Antibody Fv design against an HPr family phosphocarrier protein

The target is an HPr family phosphocarrier protein from Clostridia incertae sedis, and the sequence used may be one domain of it. The site is a mostly helical surface where arginines and other polar residues lie alongside hydrophobic ones. All structures and outcomes described here are model predictions, and none comes from an experiment.

Target sequence: MLKKTIVIRQEEGLSPRVAARLVRHAQSCACRLECAAPGGQISMKSLMGVLSLGLGCGESITLIADGEDEAAAMETMEALLTKEGEE

Starting antibody Fv: VH: DVQLVESGGGLVQPGGSRKLSCAASGFTFSKYAMHWVRQAPEMGLEWVAYIEQGGSEKYYGDTVKGRFTISRDNPKNTLFLQMTSLRSEDTAMYYCARGDDYDDTDIYYFSYWGQGTSVTVSS VL: NIMLTQSPSSLAVSAGERVTMSCKSTQSLYLSQLNKNALAWYQQKPGQSPKLLIYWASTRASGVPDRFTGSGSGTDFTLTINSVQPEDLAVYYCHQGFGLDTFGGGTKLEIK

Predicted starting complex, target first:
């Protein structure tokens, strides 16, 4: 199990575009992918869950990855949250 | 006019391999995500694979993950699907589809489809 | 994955009748930031490739007749054909592209 706190660097925060990319990646992973939130854990495989986070640029998200591909899954999740979109 | 033309289908034995092509014209190919969608005889539509505009992000349906590889050659306006370890369940019409983006959300719908190419996996 | 369930699986009506078919999603497709739902409908006539009918749940694609109407929000969506024509004989599929793409199982429309 990996747990990592990531500062969101996407200028748009968790916009529909960023959420769609995160959810698509999470659904492609075999491991469990969740976000720690005040009300409990939210699945990163849930469209409504990710949109509900409402996090902006500069805010932190704590991700939990647990499974055989947890390391690769976490690395890509971090890239999606911190890298500028390609033009 | 936008045109997508699939080719490379045919009869193949179980365990075999086949590479499908989709020739694109009438639009700037490198600006669009591309998809493969298949339809088994008398069945519904099944999404198979996605490739982003630059070719670096790829995703697959659960039934083909690990066996199929999507790729693109942007200079040649061509999309590919490399299929390996083929099974009878892979028998289908294979369509390529252009992913149109909902207002730059990276959420896609399919405004243009090819006529398809048929793959039959039979011993 | 986001599952889409269509109902009915098939129906038969006379030309000129109103037809309604349903698509239900296991997750909401509503994008509150845009006040829109990311759901598409496709028509597939016998022997043909699928054709886009509706995107944004309710926006008709270019060239689609006004008798086709998409509606619904969140998890529940409806395609309505207000006065069915003989050429509307097809299977209709809903589709979402939020996350890994999925299609509904289809609704087959027959004209008596």
């Amino acid at each position: 199990m990996l747990k990592k706190t990531i500062v969101i660097r996407q200028e748009e925060g968790l916009s529909p575009r960023v959420a769609a990319r995160l959810v698509r990646h999470a659904q492609s992973c075999a491991c469990r992918l969740e976000c720690a939130a005040p009300g409990g854990q939210i699945s990163m495989k849930s469209l409504m869950g990710v949109l509900s986070l409402g996090l902006g640029c500069g805010e932190s998200i704590t991700l939990i990855a647990d499974g055989e591909d947890e390391a690769a899954a976490m690395e890509t999740m971090e890239a999606l949250l911190t890298k500028e979109g390609e033009e | 006019d936008v045109q997508l033309v699939e080719s490379g289908g045919g009869l193949v034995q179980p365990g075999g391999s086949r590479k499908l092509s989709c020739a694109a014209s009438g639009f700037t190919f490198s600006k669009y995500a591309m998809h493969w969608v298949r339809q088994a005889p008398e069945m519904g539509l099944e999404w198979v694979a996605y490739i982003e505009q630059g070719g670096s992000e790829k995703y697959y349906g659960d039934t083909v993950k690990g066996r199929f590889t999507i790729s693109r050659d942007n200079p040649k306006n061509t999309l590919f699907l490399q299929m390996t370890s083929l099974r009878s369940e892979d028998t289908a019409m294979y369509y390529c589809a252009r992913g149109d983006d909902y207002d730059d959300t990276d959420i896609y719908y399919f405004s243009y489809w090819g006529q398809g190419t048929s793959v039959t996996v039979s011993s | 994955n986001i599952m889409l369930t269509q109902s009915p699986s098939s129906l038969a009506v006379s030309a000129g009748e109103r037809v309604t078919m349903s698509c239900k999603s296991t997750q909401s497709l509503y994008l509150s930031q845009l006040n829109k739902n990311a759901l598409a409908w496709y028509q597939q006539k016998p022997g043909q490739s699928p054709k886009l009918l509706i995107y944004w749940a309710s926006t008709r694609a270019s060239g689609v007749p006004d008798r086709f109407t998409g509606s619904g929000s969140g998890t529940d969506f409806t395609l309505t054909i207000n006065s069915v024509q003989p050429e509307d004989l097809a299977v209709y599929y809903c589709h979402q592209g939020f996350g890994l793409d999925t299609f509904g199982g289809g609704t087959k429309l027959e004209i008596k």

Residues are numbered sequentially along each chain, without an antibody numbering scheme. In the starting model, the heavy chain mainly faces the target helix from R17 to S28, where heavy-chain E57 and D106 form salt bridges with target R21. The light chain meets the same helix and also reaches target L47, M48 and L51. Each trial edits the baseline, meaning the best design so far, and is compared with it.

Trial 1 makes the edit light-chain G99R in CDR-L3, where the glycine only grazes target V23, R24 and Q27. Predicted binding is greatly reduced. The variant has no reliable pose, so its contacts are unknown. A long side chain may not fit where glycine sits, or the loop may need a backbone shape that glycine adopts more easily.

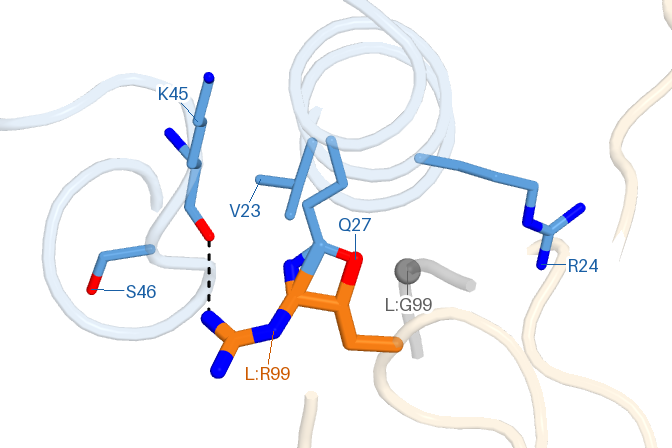
Light-chain G99R, with the old residue in gray, the new side chain in orange, and target V23, R24, Q27, K45 and S46 in blue. These views use one predicted model apiece and draw its polar contacts as dashes; the text goes by what most predictions agree on, which may be fewer bonds.

Trial 2 changes the next CDR-L3 residue with light-chain L100A. The leucine rests against target Q27 and S28, and its backbone hydrogen-bonds to Q27. The modelled interaction gets much weaker, and the Fv can no longer be placed with confidence. Alanine keeps the backbone groups, so the likely cost is the packing supplied by the leucine side chain.

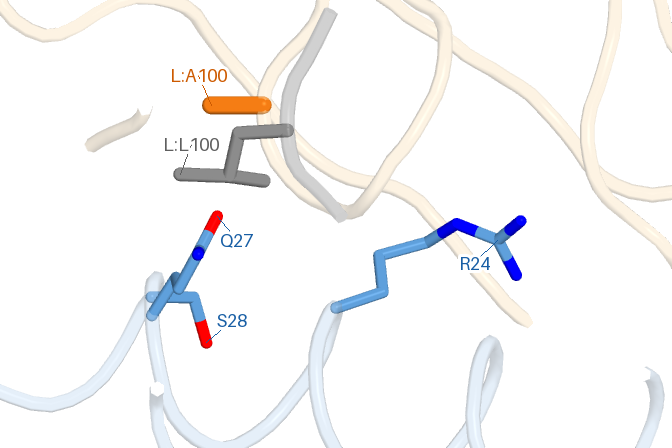
Light-chain L100A, shown with target R24, Q27 and S28.

Trial 3, light-chain L100Y, puts an aromatic ring in place of the same leucine beside target Q27 and S28. Predicted binding is sharply reduced, with no dependable arrangement of the complex. Tyrosine offers plenty of surface, but its long, flat side chain probably fits this spot less well than branched leucine.

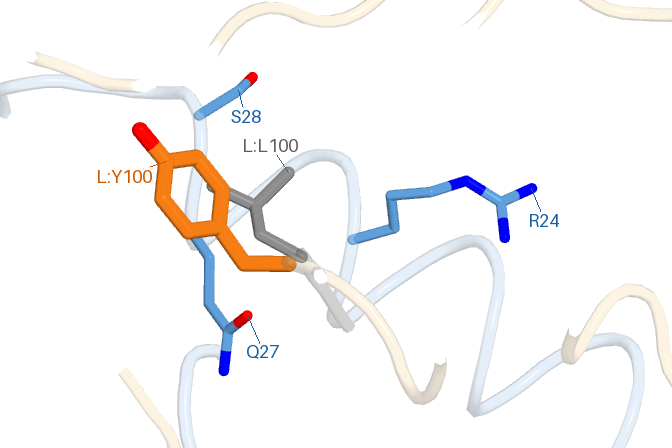
Light-chain L100Y beside target R24, Q27 and S28.

Trial 4 moves to CDR-L1 with light-chain Q33I, replacing a glutamine that lies against target P16. The modelled interaction becomes far weaker, and the pose is too uncertain to give new contacts. Although a hydrophobic residue can pair well with proline, isoleucine branches close to the backbone and lacks glutamine's hydrogen-bonding amide. Either difference could matter.

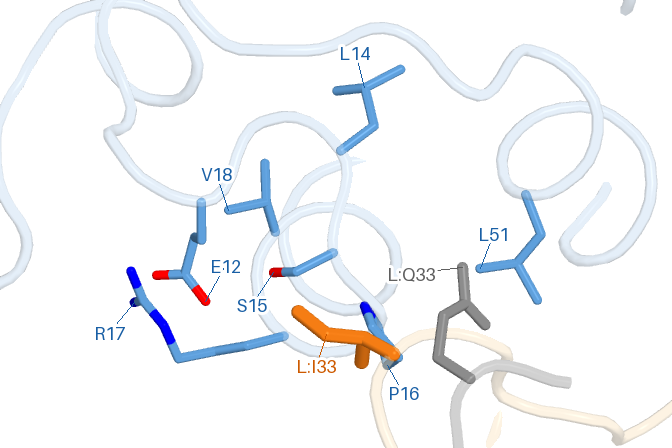
Light-chain Q33I laid onto the baseline pose, with target residues including S15, P16, R17 and L51.

Trial 5 is heavy-chain Q53E in CDR-H2, at a glutamine with no consistent contact with the target. Predicted binding is improved, and the edit joins the baseline. The glutamate makes no lasting contact either, but elsewhere the backbone of light-chain G99 gains a hydrogen bond to target R24. Added negative charge may suit a helix carrying target R17, R21 and R24, though direct contacts do not explain the gain.

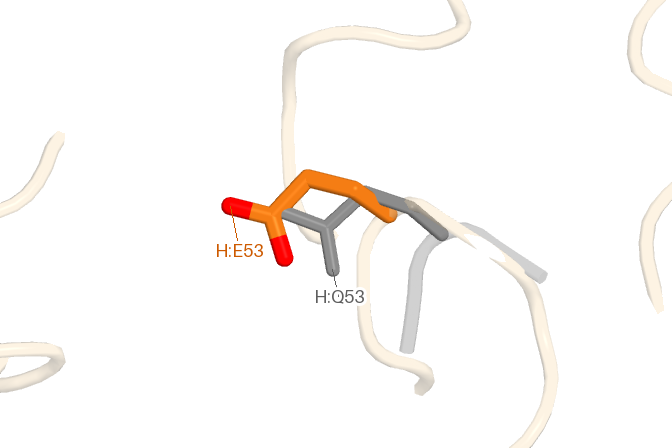
Heavy-chain Q53E, with no target residue near enough to be drawn.

Trial 6 tests heavy-chain Y108R in CDR-H3, where the tyrosine lightly brushes target R24. Predicted binding is essentially unchanged, and the edit is not kept. The new arginine puts its positive charge near that of target R24. Heavy-chain Y59 gains a hydrogen bond to target H25, heavy-chain D106 gains a salt bridge to target R24 while leaving R17, and light-chain G99 loses its hydrogen bond. The new bonds may roughly offset the repulsion and the losses.

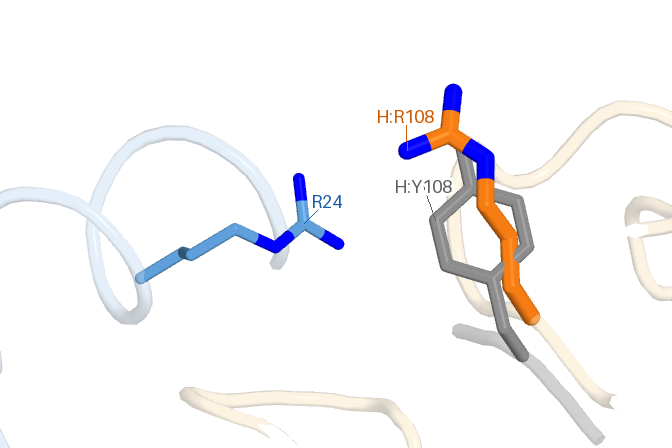
Heavy-chain Y108R next to target R24.

Trial 7 is light-chain G99E. In the baseline, the backbone of this glycine hydrogen-bonds to target R24. The modelled interaction gets much weaker, and no trustworthy pose emerges. Glutamate could in principle pair with that arginine, yet both charges have now fared poorly here, which points to size or backbone shape as the constraint.

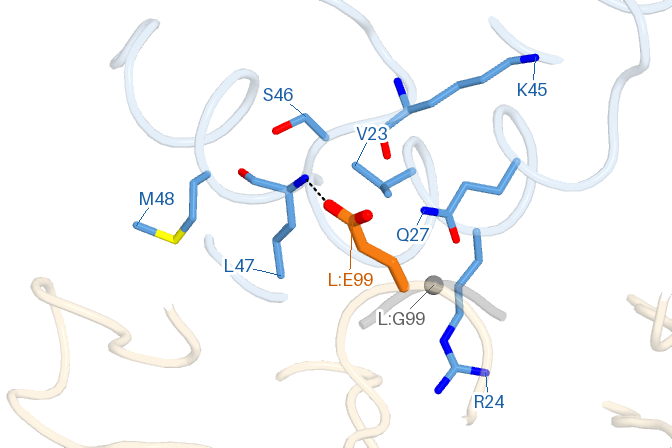
Light-chain G99E among target residues including V23, R24, Q27 and K45.

Trial 8, light-chain G99F, gives that glycine beside target R24 an uncharged aromatic side chain. Predicted binding is strongly reduced, and the placement of the Fv is again uncertain. Hydrophobic bulk appears no more acceptable than charged bulk, consistent with a loop that has little room at this point.

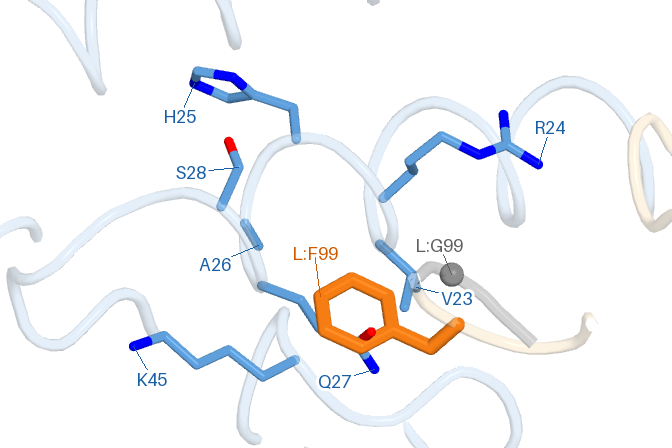
Light-chain G99F laid onto the baseline pose, with target V23 through S28 and K45.

Trial 9 makes the edit light-chain F98M in CDR-L3, where the baseline's phenylalanine sits against target L47. Predicted binding is greatly improved, and the baseline becomes heavy-chain Q53E + light-chain F98M. Methionine keeps the L47 contact while the interface shifts around it. Heavy-chain I107 moves from target A20 to L47, light-chain Q33 moves from target P16 to L51, and heavy-chain Y108 settles against target R24, which loses its hydrogen bond with light-chain G99. A flexible hydrophobic side chain probably lets both chains seat better around the target's leucines than a rigid ring does.

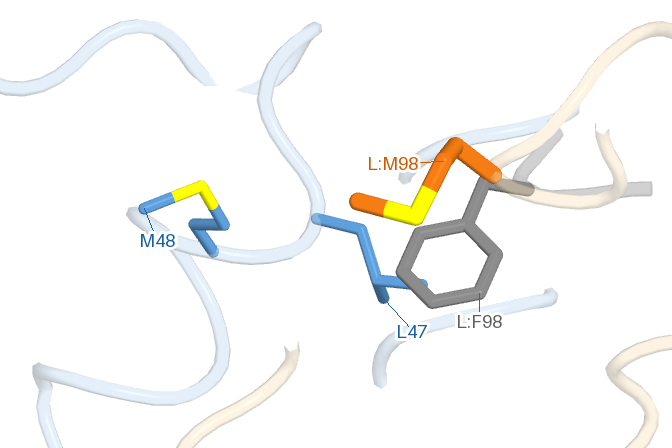
Light-chain F98M with target L47 and M48.

Trial 10 tries light-chain G99H, at a glycine now in only faint contact with target V23, R24 and Q27. The modelled interaction is far weaker, leaving no pose reliable enough to interpret. Since this baseline already lacks the glycine's hydrogen bond, the value of glycine probably lies in its small size or its backbone freedom.

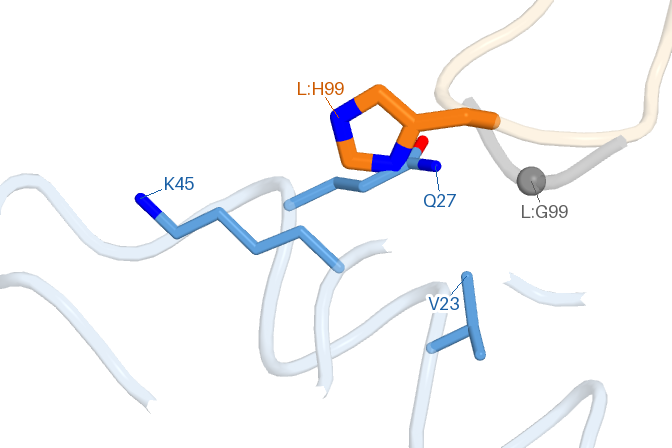
Light-chain G99H laid onto the baseline pose, with target V23, Q27 and K45.

Trial 11 is light-chain L34I in CDR-L1, exchanging a leucine that leans on target P16 for its isomer. Predicted binding is about unchanged, so the baseline keeps leucine. Isoleucine only skims the proline, which suggests that close packing at this particular spot contributes little.

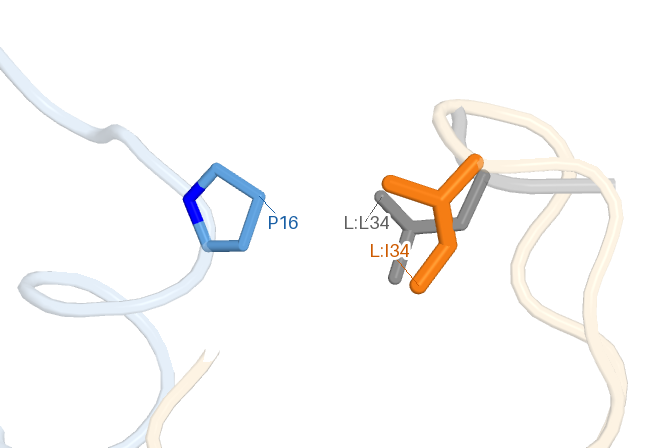
Light-chain L34I near target P16.

Trial 12, light-chain M98Y, replaces the methionine that contacts target L47. Predicted binding is heavily reduced, and the complex cannot be modelled with confidence. Tyrosine brings back a rigid ring and adds a hydroxyl beside a hydrophobic patch, so it plausibly disrupts the seating that methionine allows.

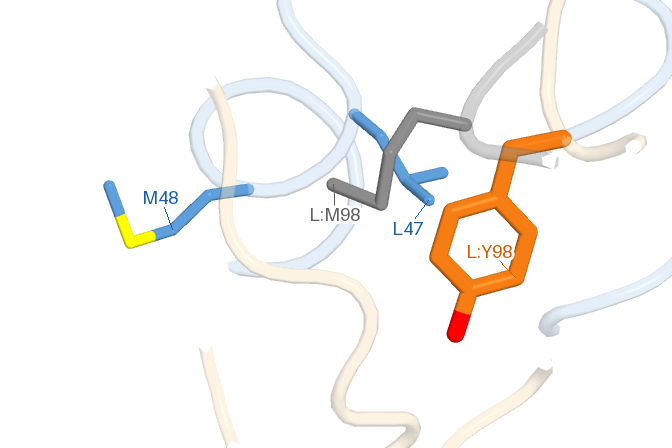
Light-chain M98Y, shown with target L47 and M48.

Trial 13 tests light-chain L100F. The leucine now lies against target R24, Q27 and S28 and retains its backbone hydrogen bond to Q27. The modelled interaction gets much weaker, with no well-defined pose. Phenylalanine lacks tyrosine's hydroxyl, so the ring itself is the likely difficulty in both aromatic variants.

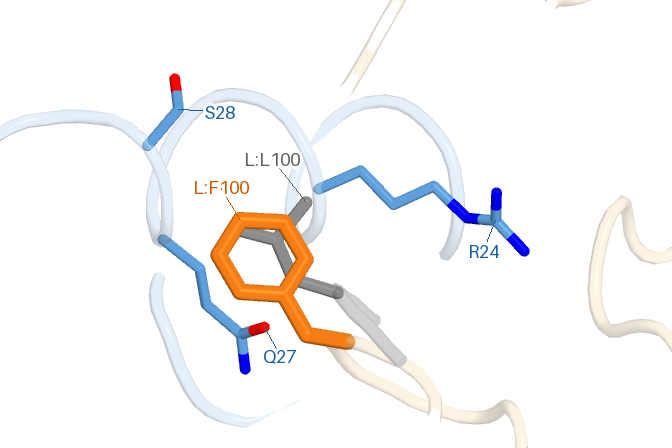
Light-chain L100F with target R24, Q27 and S28.

Trial 14, light-chain L100E, swaps the same leucine for an acid near target R24, Q27 and S28. Predicted binding is greatly reduced, and the new contacts cannot be assigned. Any attraction to the arginine apparently fails to replace leucine's nonpolar packing, and partly burying a charge may carry its own cost.

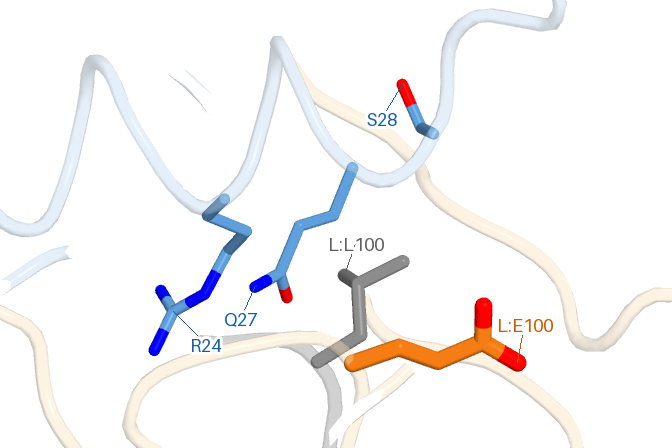
Light-chain L100E beside target R24, Q27 and S28.

Trial 15 is light-chain M98I, which puts a branched hydrophobic residue where methionine meets target L47. The modelled interaction becomes far weaker. Isoleucine still touches L47, but heavy-chain I107 returns from target L47 to A20, heavy-chain Y108 loses its packing with target R24, and heavy-chain T105 leaves target P16. Light-chain Q33 regains target P16, and heavy-chain D106 lies against target R21. This partly reverses the shift in trial 9, suggesting that the favored seating needs a slender, unbranched side chain as well as hydrophobicity.

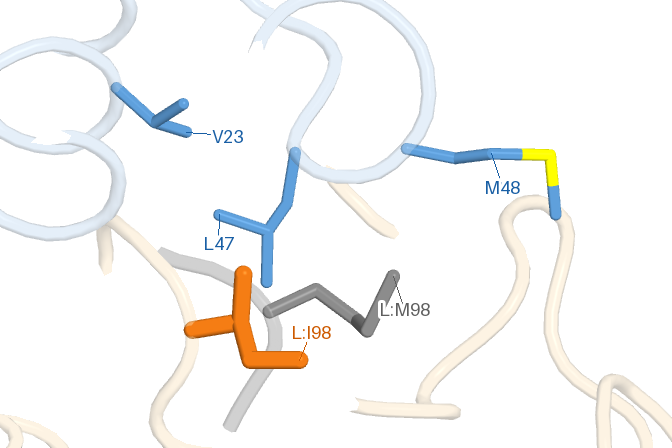
Light-chain M98I with target V23, L47 and M48.

Trial 16 makes the edit light-chain S28G in CDR-L1, removing a serine side chain that rests on target M48. Predicted binding is improved, and the edit is carried forward. Glycine hardly reaches M48, but light-chain M98 now contacts it as well as target L47. Removing the small polar side chain may let the two methionines meet, either by clearing space or by loosening the loop.

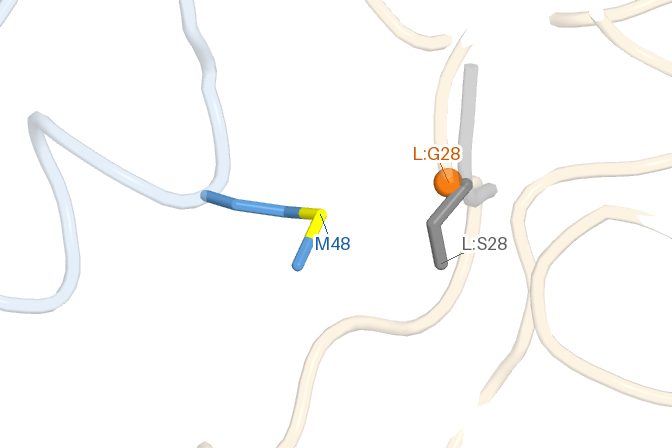
Light-chain S28G near target M48.

The best design overall is heavy-chain Q53E + light-chain S28G + light-chain F98M. Its predicted binding is greatly improved over the start, and its interface is modelled with confidence.

Final design: VH: DVQLVESGGGLVQPGGSRKLSCAASGFTFSKYAMHWVRQAPEMGLEWVAYIEEGGSEKYYGDTVKGRFTISRDNPKNTLFLQMTSLRSEDTAMYYCARGDDYDDTDIYYFSYWGQGTSVTVSS VL: NIMLTQSPSSLAVSAGERVTMSCKSTQGLYLSQLNKNALAWYQQKPGQSPKLLIYWASTRASGVPDRFTGSGSGTDFTLTINSVQPEDLAVYYCHQGMGLDTFGGGTKLEIK

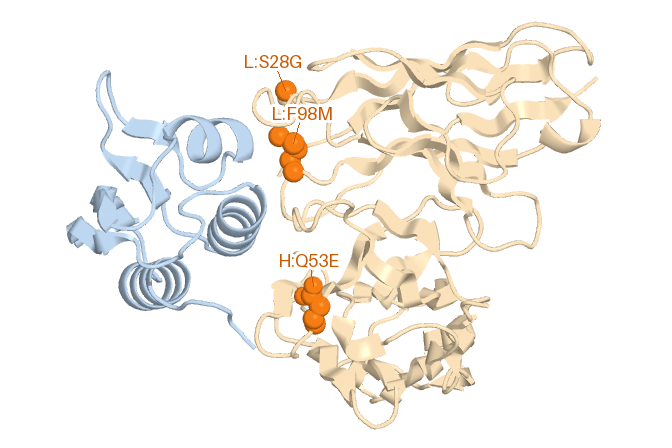
The whole final complex, with the target in pale blue, the binder in pale orange, and side chains that differ from the start as orange spheres.

Against this target, the predictions favor adaptable hydrophobic cover over target L47 and M48, supplied by light-chain M98 and L31 and heavy-chain I107. Methionine is clearly preferred at light-chain position 98 over the aromatic and branched residues tried, and glycine is preferred to serine at light-chain position 28. In the final model, light-chain Q33 lies against target L51 and hydrogen-bonds to its backbone. Heavy-chain T105 and light-chain L34 cover target P16, and isoleucine serves about as well as that leucine.

Along the target's polar helix, the predictions favor keeping light-chain G99 and L100, with the leucine fitted against target R24, Q27 and S28. Heavy-chain Y50, Y59 and Y108 surround target R24, and the backbone of heavy-chain D106 hydrogen-bonds to it. Heavy-chain E57 pairs with target R21, and heavy-chain K65 bonds to the backbone of target S28. Of these heavy-chain residues only Y108 is varied, so the importance of the others is inferred from the model. Glutamate is also favored over glutamine at heavy-chain position 53, outside direct contact.

The edits to avoid are large side chains of any charge at light-chain position 99, alanine, rings or an acid at light-chain position 100, rings or isoleucine at light-chain position 98, and isoleucine at light-chain position 33. In CDR-L3 especially, the predictions appear to favor matching shape over added bulk or complementary charge.